Target, an Rrf2 family transcriptional regulator from the Parcubacteria group: MLNKKLDYGLVLVESLKASNGAYLDAKKIAGEHSLPPSYMEKVAQELKQAGWLDSRRGLGGGYKLVKAEASAADVINFFERPFDVCPINRIVKK

Starting design, an 88-residue minibinder: SVIKHVKRVLKRELGPFFSKRHIEIANLGVENGDKEAIAYVLLQRSEDKELIEKLKKLVEIFKPYENDERVRILIEVMEDVIEVAESQ

This is the structural model for those sequences.
């Protein structure tokens, strides 16, 4: 079954990595990638509750990644267990 | 920039094979040099022979830019996916 949270989590975490520590609005990230904004906010809150993100309110606020060295594999493990469909480890471990 | 060009080509050429979400994940993976993100997307359709042939063409298209580390990473992942698909 398609895991929507996992895909949105990947977009969010990878976008925050690309920002190099800036606070980014989750709805704006969703819009920049043509994704539904309200669901992205839900995903951001889940990651914040797990300690991956810090948040800041107000103008210029949003979410910042505080988990060190978060990888796509970490996101996959967070949202999907077990995730048996991809031989990602075979490619990454080379 | 080279990366902007590569992302535009990927969106154009891979868009028919993947959802919008997956294309965005792959392009972010390229931007960040994240092999796992790129592999996650490409392996979703690794049994699709038309995709595999497209990847072979994309490797050749991107080869002139391989001095860029992020492009080199992308090429390596595409070559690995091709190898996995053809070993099936």
């Amino acid at each position: 079954m398609l895991n929507k949270k996992l895909d949105y989590g990947l977009v969010l975490v990878e976008s925050l990595k690309a920002s190099n520590g800036a606070y980014l609005d989750a709805k704006k990230i969703a819009g920049e990638h043509s994704l539904p904004p309200s669901y992205m906010e839900k995903v951001a809150q889940e990651l914040k509750q797990a300690g991956w993100l810090d948040s800041r309110r107000g103008l210029g606020g949003g979410y910042k990644l505080v988990k060190a060295e978060a990888s796509a594999a970490d996101v996959i493990n967070f949202f999907e267990r077990p995730f048996d469909v991809c031989p990602i480890n075979r490619i990454v471990k080379k | 920039s080279v990366i902007k060009h590569v992302k535009r080509v990927l969106k154009r050429e891979l868009g028919p094979f993947f959802s919008k979400r997956h294309i965005e994940i792959a392009n972010l993976g390229v931007e960040n040099g994240d092999k796992e993100a790129i592999a996650y997307v490409l392996l979703q359709r690794s049994e699709d022979k038309e995709l595999i042939e497209k990847l072979k063409k994309l490797v050749e298209i991107f080869k002139p830019y391989e001095n860029d580390e992020r492009v080199r990473i992308l090429i390596e992942v595409m070559e690995d996916v091709i190898e996995v698909a053809e070993s099936q």

The site is mostly helical. Binder helix 2 lies along target D7, Y8, L10, V11 and E14 and reaches H33, S34 and L35. Binder helix 3 meets a largely hydrophobic target surface that includes L6, A73, I76, P87, I88, I91 and V92, with helix 5 at its edge. All structures and binding outcomes here are computed predictions, with no measured affinities behind them.

Each candidate makes one swap in the working design, meaning the best design so far, and is compared with it.

R21Y is predicted to destabilize the complex severely. Binder R21, in helix 2, rests against target D7, Y8 and L35 and forms a salt bridge with D7. The tyrosine variant has no reliable bound structure, perhaps because a broad, rigid ring fits this spot poorly.

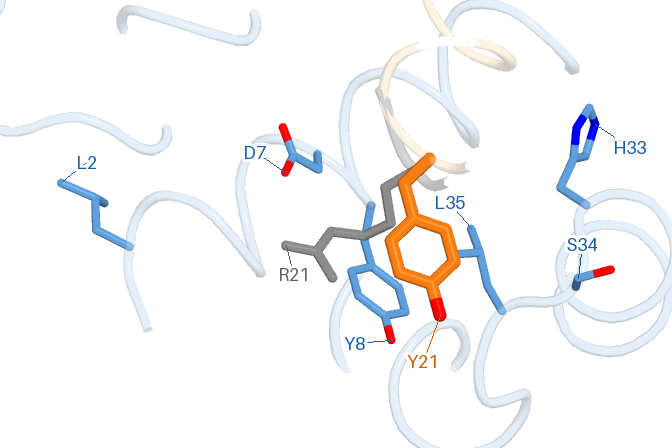
R21Y near target D7, Y8 and L35, with the old side chain gray, the new one orange and target residues blue. Here and below, any dashes link polar atoms that lie close in one sampled model; the description keeps to bonds found in a majority of the models.

What Y40I does, in the prediction, is sharply reduce binding. Binder Y40, in helix 3, lies against target L6, L10 and I76 and hydrogen-bonds to D7. The variant cannot be placed with confidence. Isoleucine is hydrophobic too, but it lacks the reach and the hydroxyl that probably suit tyrosine to this patch.

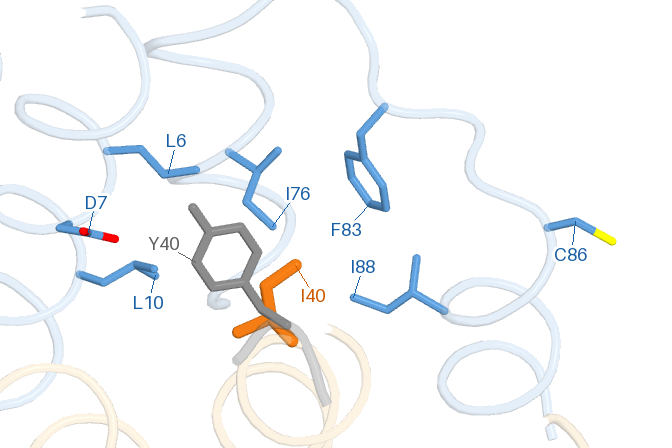
Y40I among target L6, D7, L10, I76 and I88.

For predicted binding, E24R is detrimental. Binder E24, in helix 2, touches and hydrogen-bonds to target H33. Arginine does the same and adds a salt bridge with target E32. Elsewhere, binder E36 and V77 gain contact with target A72 and I91, while binder K20 and L28 lose target S34 and H33. The longer side chain may shift helix 2 enough to outweigh the new charge pair.

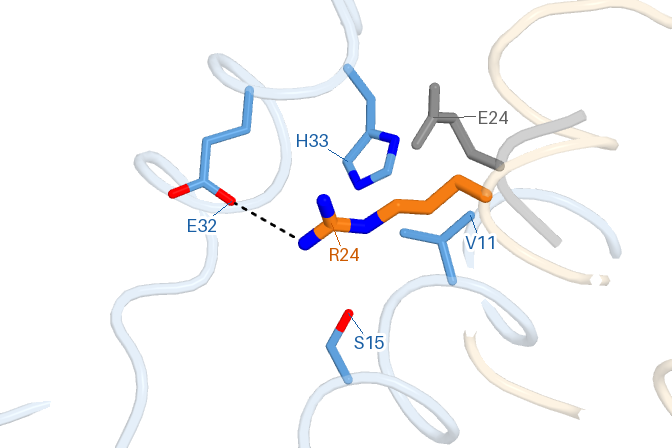
E24R beside target E32 and H33.

The expectation is that Y40W greatly weakens binding. No dependable pose emerges to replace the tyrosine's fit against target L6, L10 and I76. Aromatic character alone seems insufficient: tryptophan is larger and cannot offer target D7 a hydrogen bond with the same geometry.

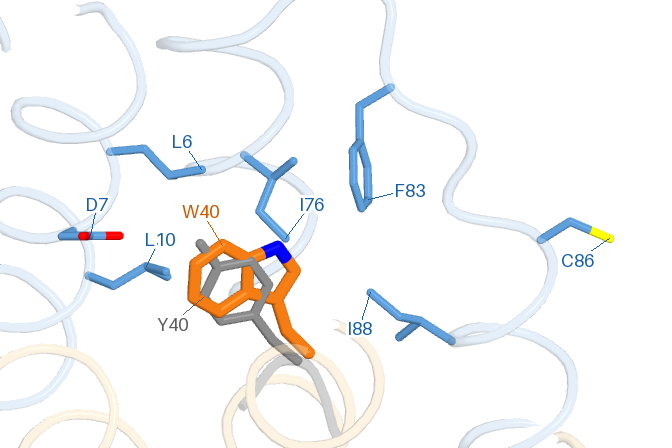
Y40W with target L6, D7, L10, I76 and I88.

For the E24Q candidate, modelled binding is about level with the working design, and the swap is not kept. Glutamine still leans on target H33 and hydrogen-bonds to its backbone, which suggests that the negative charge is dispensable. Binder K20 and L28 lose the same contacts as with arginine, so those losses alone do not explain that earlier result.

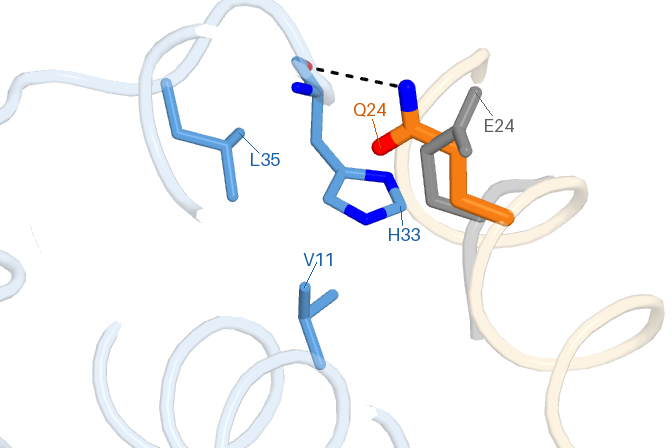
E24Q near target V11, H33 and L35.

The computed outcome of A37N is a large loss of binding. Binder A37, in helix 3, only grazes target E14 and A72, yet the asparagine variant finds no convincing placement. A position with little contact may still have little room, especially for an amide that needs hydrogen-bond partners.

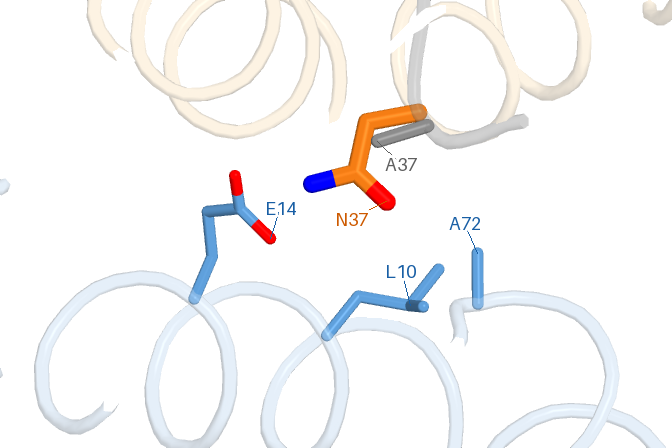
A37N beside target L10, E14 and A72.

Y40K strongly destabilizes the modelled complex. The ring that covers target L6, L10 and I76 is gone, and the binding mode becomes uncertain. Lysine could in principle pair with target D7, but setting a charge among these hydrophobic residues is probably costly.

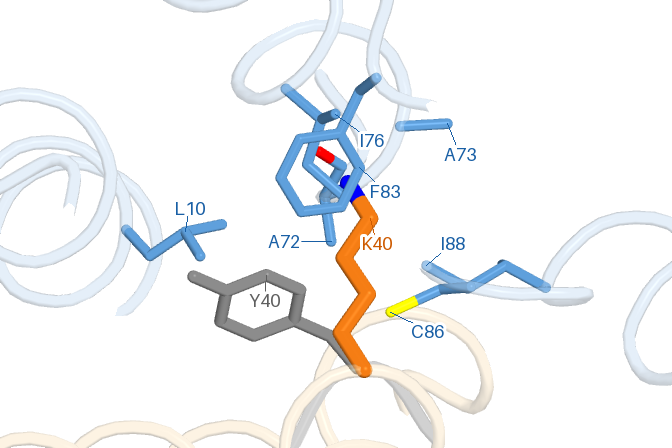
Y40K, laid onto the earlier design's pose, near target L10, A73, I76 and I88.

What L28Y does is cut predicted binding heavily. Binder L28, in helix 2, nestles among target V11, E14 and H33. The variant yields no trustworthy contacts to inspect, but a plausible reading is that this space suits a medium-sized aliphatic group better than a long ring with a polar tip.

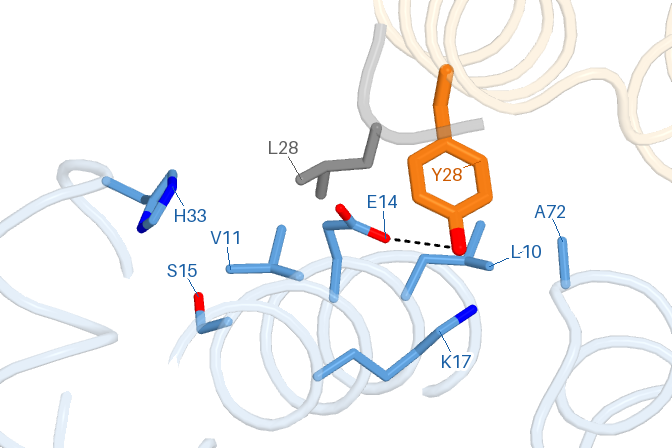
L28Y among target V11, E14, S15 and H33.

For predicted binding, R21I is highly beneficial, and this candidate becomes the working design. Isoleucine gives up the salt bridge with target D7, keeps the packing against D7, Y8 and L35, and adds target V11. The patch appears to reward compact hydrophobic packing more than charge pairing. Given the tyrosine result, shape probably matters as well.

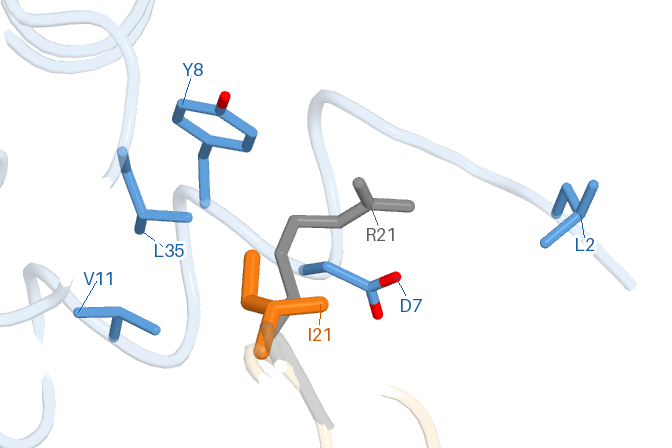
R21I with target D7, Y8, V11 and L35.

E24D is expected to strengthen binding, and it joins R21I in the working design. Aspartate keeps the packing and hydrogen bond with target H33 on a side chain one carbon shorter. Binder N32 gains contact with target A18, while binder L28 loses target H33. The shorter chain may let helix 2 seat better, or have less flexibility to give up on binding.

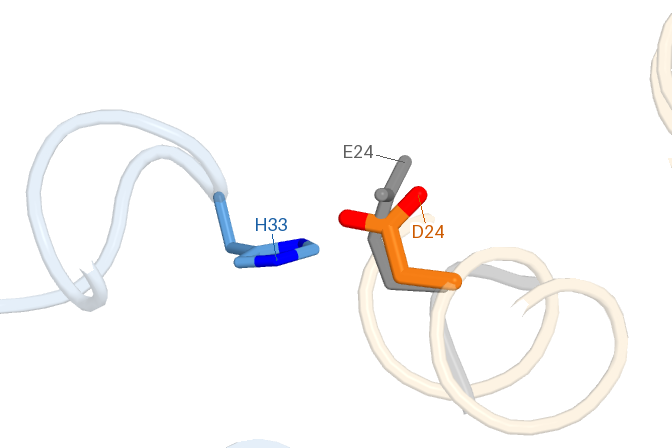
E24D next to target H33.

For the L28R candidate, modelled binding falls far below the working design. Leucine lies against target V11 and E14. Arginine keeps E14, touches target S15 and hydrogen-bonds to S15 and H33, but it leaves V11, and binder N32 loses target A18. The new polar bonds apparently cannot replace a snug hydrophobic fit on V11.

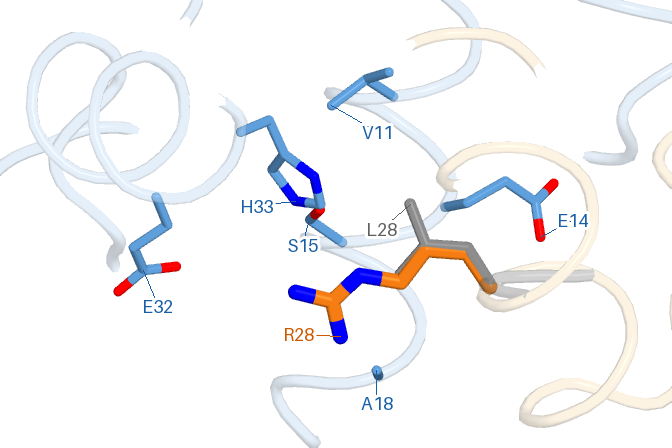
L28R near target V11, E14, S15 and H33.

The computed outcome of D24W is a steep drop in binding. The small hydrogen-bonding partner of target H33 gives way to the bulkiest side chain, and no well-defined complex results. Crowding is a likely cause.

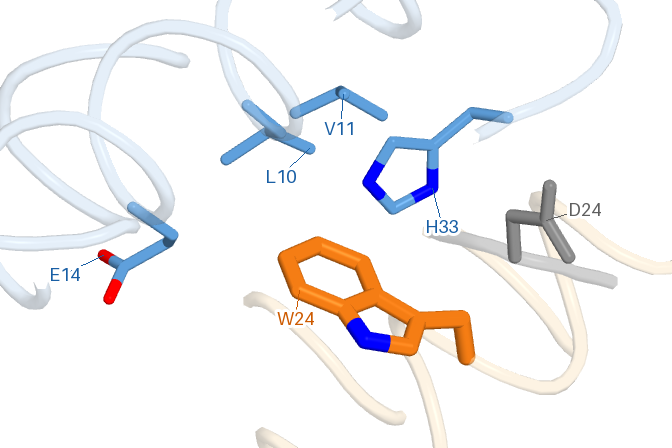
D24W beside target V11, E14 and H33.

I25V is predicted to destabilize the complex. Binder I25, in helix 2, spans target D7, L10 and V11, whereas valine reaches only L10. Binder D80 picks up packing and a salt bridge with target K94, but this does not seem to repay the missing methyl group in the middle of the interface.

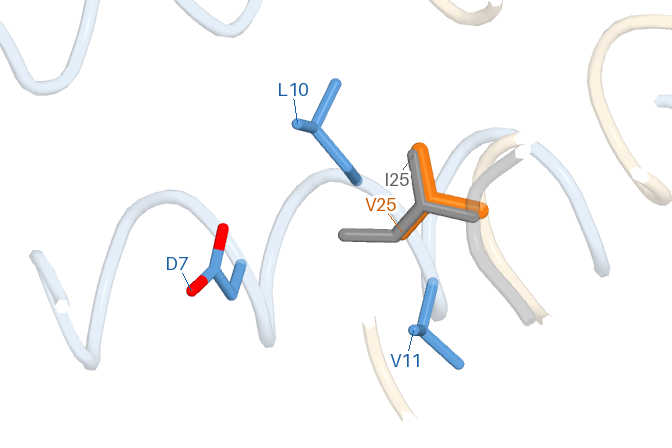
I25V with target D7, L10 and V11.

What I25K does is reduce modelled binding drastically. With lysine in place of the isoleucine that covers target L10 and V11, the binder has no credible docked position. Burying a charge there probably costs more than nearby target D7 can offset.

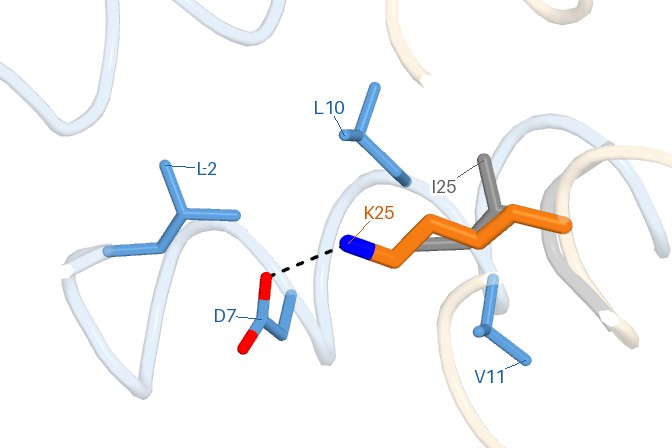
I25K near target D7, L10 and V11.

For predicted binding, D24F is highly detrimental. Phenylalanine still touches target H33 and adds V11, but the hydrogen bond to H33 disappears. Binder K20 and N32 also lose target S34 and A18. Those losses lie toward opposite ends of helix 2, suggesting that the ring disturbs how the helix sits.

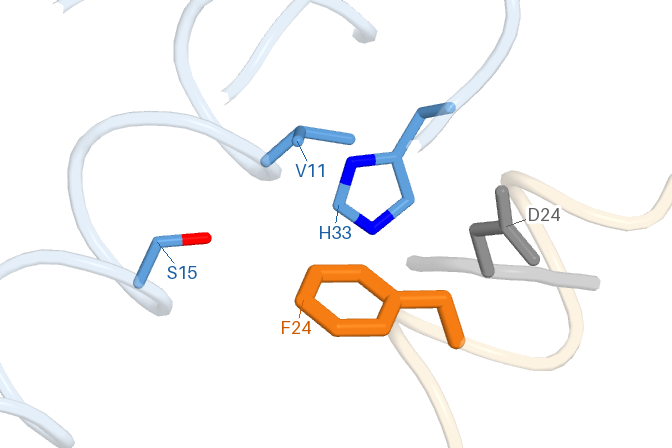
D24F among target V11, S15 and H33.

The expectation is that E36D leaves binding about unchanged, so the working design keeps glutamate. Binder E36, in helix 3, hydrogen-bonds to target S71 and to the backbone of A72 and A73. Aspartate loses these bonds but retains the packing against target A72, A73 and V92. The bonds may add little overall, as is common where water competes for the same groups.

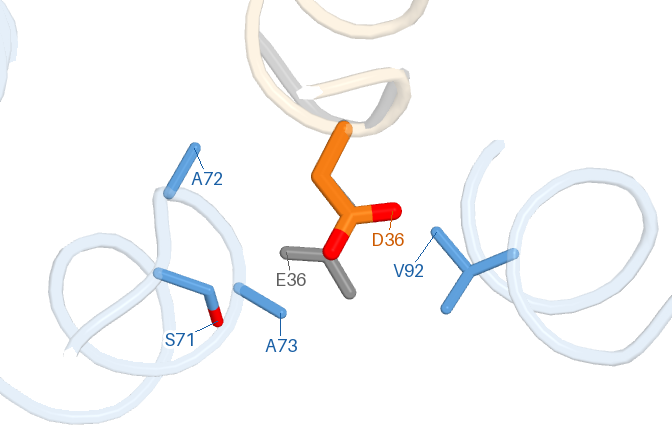
E36D with target S71, A72, A73 and V92.

For the D34S candidate, the computed result is a loss of binding relative to the working design. Binder D34, in the loop between helices 2 and 3, forms a salt bridge with target K17, hydrogen-bonds to the backbone of target A72 and sits against the like-charged target E14. Serine hardly reaches any of them. The lost interactions appear to outweigh both the relief from repulsion and a contact gained between binder Y40 and target I88.

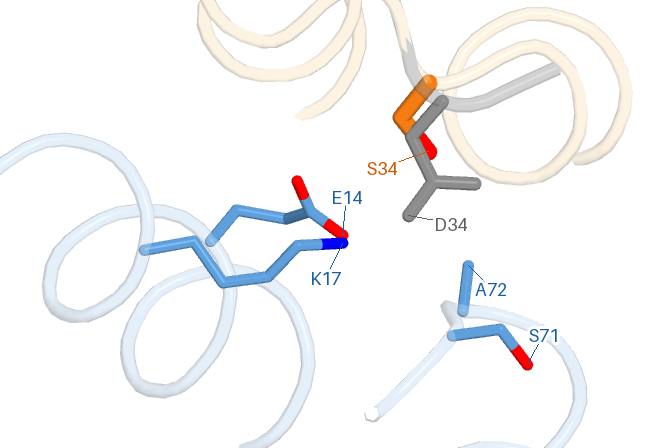
D34S near target E14, K17, S71 and A72.

The best design carries R21I and E24D, has a confidently modelled interface, and is predicted to bind far better than the start: SVIKHVKRVLKRELGPFFSKIHIDIANLGVENGDKEAIAYVLLQRSEDKELIEKLKKLVEIFKPYENDERVRILIEVMEDVIEVAESQ

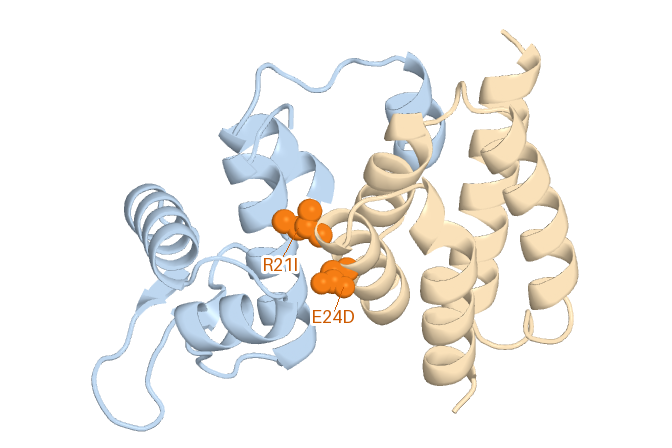
The whole final complex, with the target pale blue, the binder pale orange and the side chains that differ from the start as orange spheres.

Against this target, the predictions favor a binder whose helix 2 lays closely fitted aliphatic side chains around target V11: isoleucine at 21, isoleucine at 25 and leucine at 28. On helix 3 they favor tyrosine at 40, which combines packing against target L6, L10 and I76 with a hydrogen bond to target D7, and alanine over asparagine at 37. Around this core, they prefer aspartate both at binder position 24, as a short polar partner for target H33, and at binder position 34, facing target K17. Binder position 36 accepts either acidic residue.

The predictions disfavor aromatic rings at binder positions 21, 24 and 28, long positive side chains at 24, 25, 28 and 40, isoleucine or tryptophan at 40, and trimming the side chains at 25 or 34. Where the two compete in these candidates, close aliphatic packing on target V11 is predicted to be worth more than an extra salt bridge or hydrogen bond.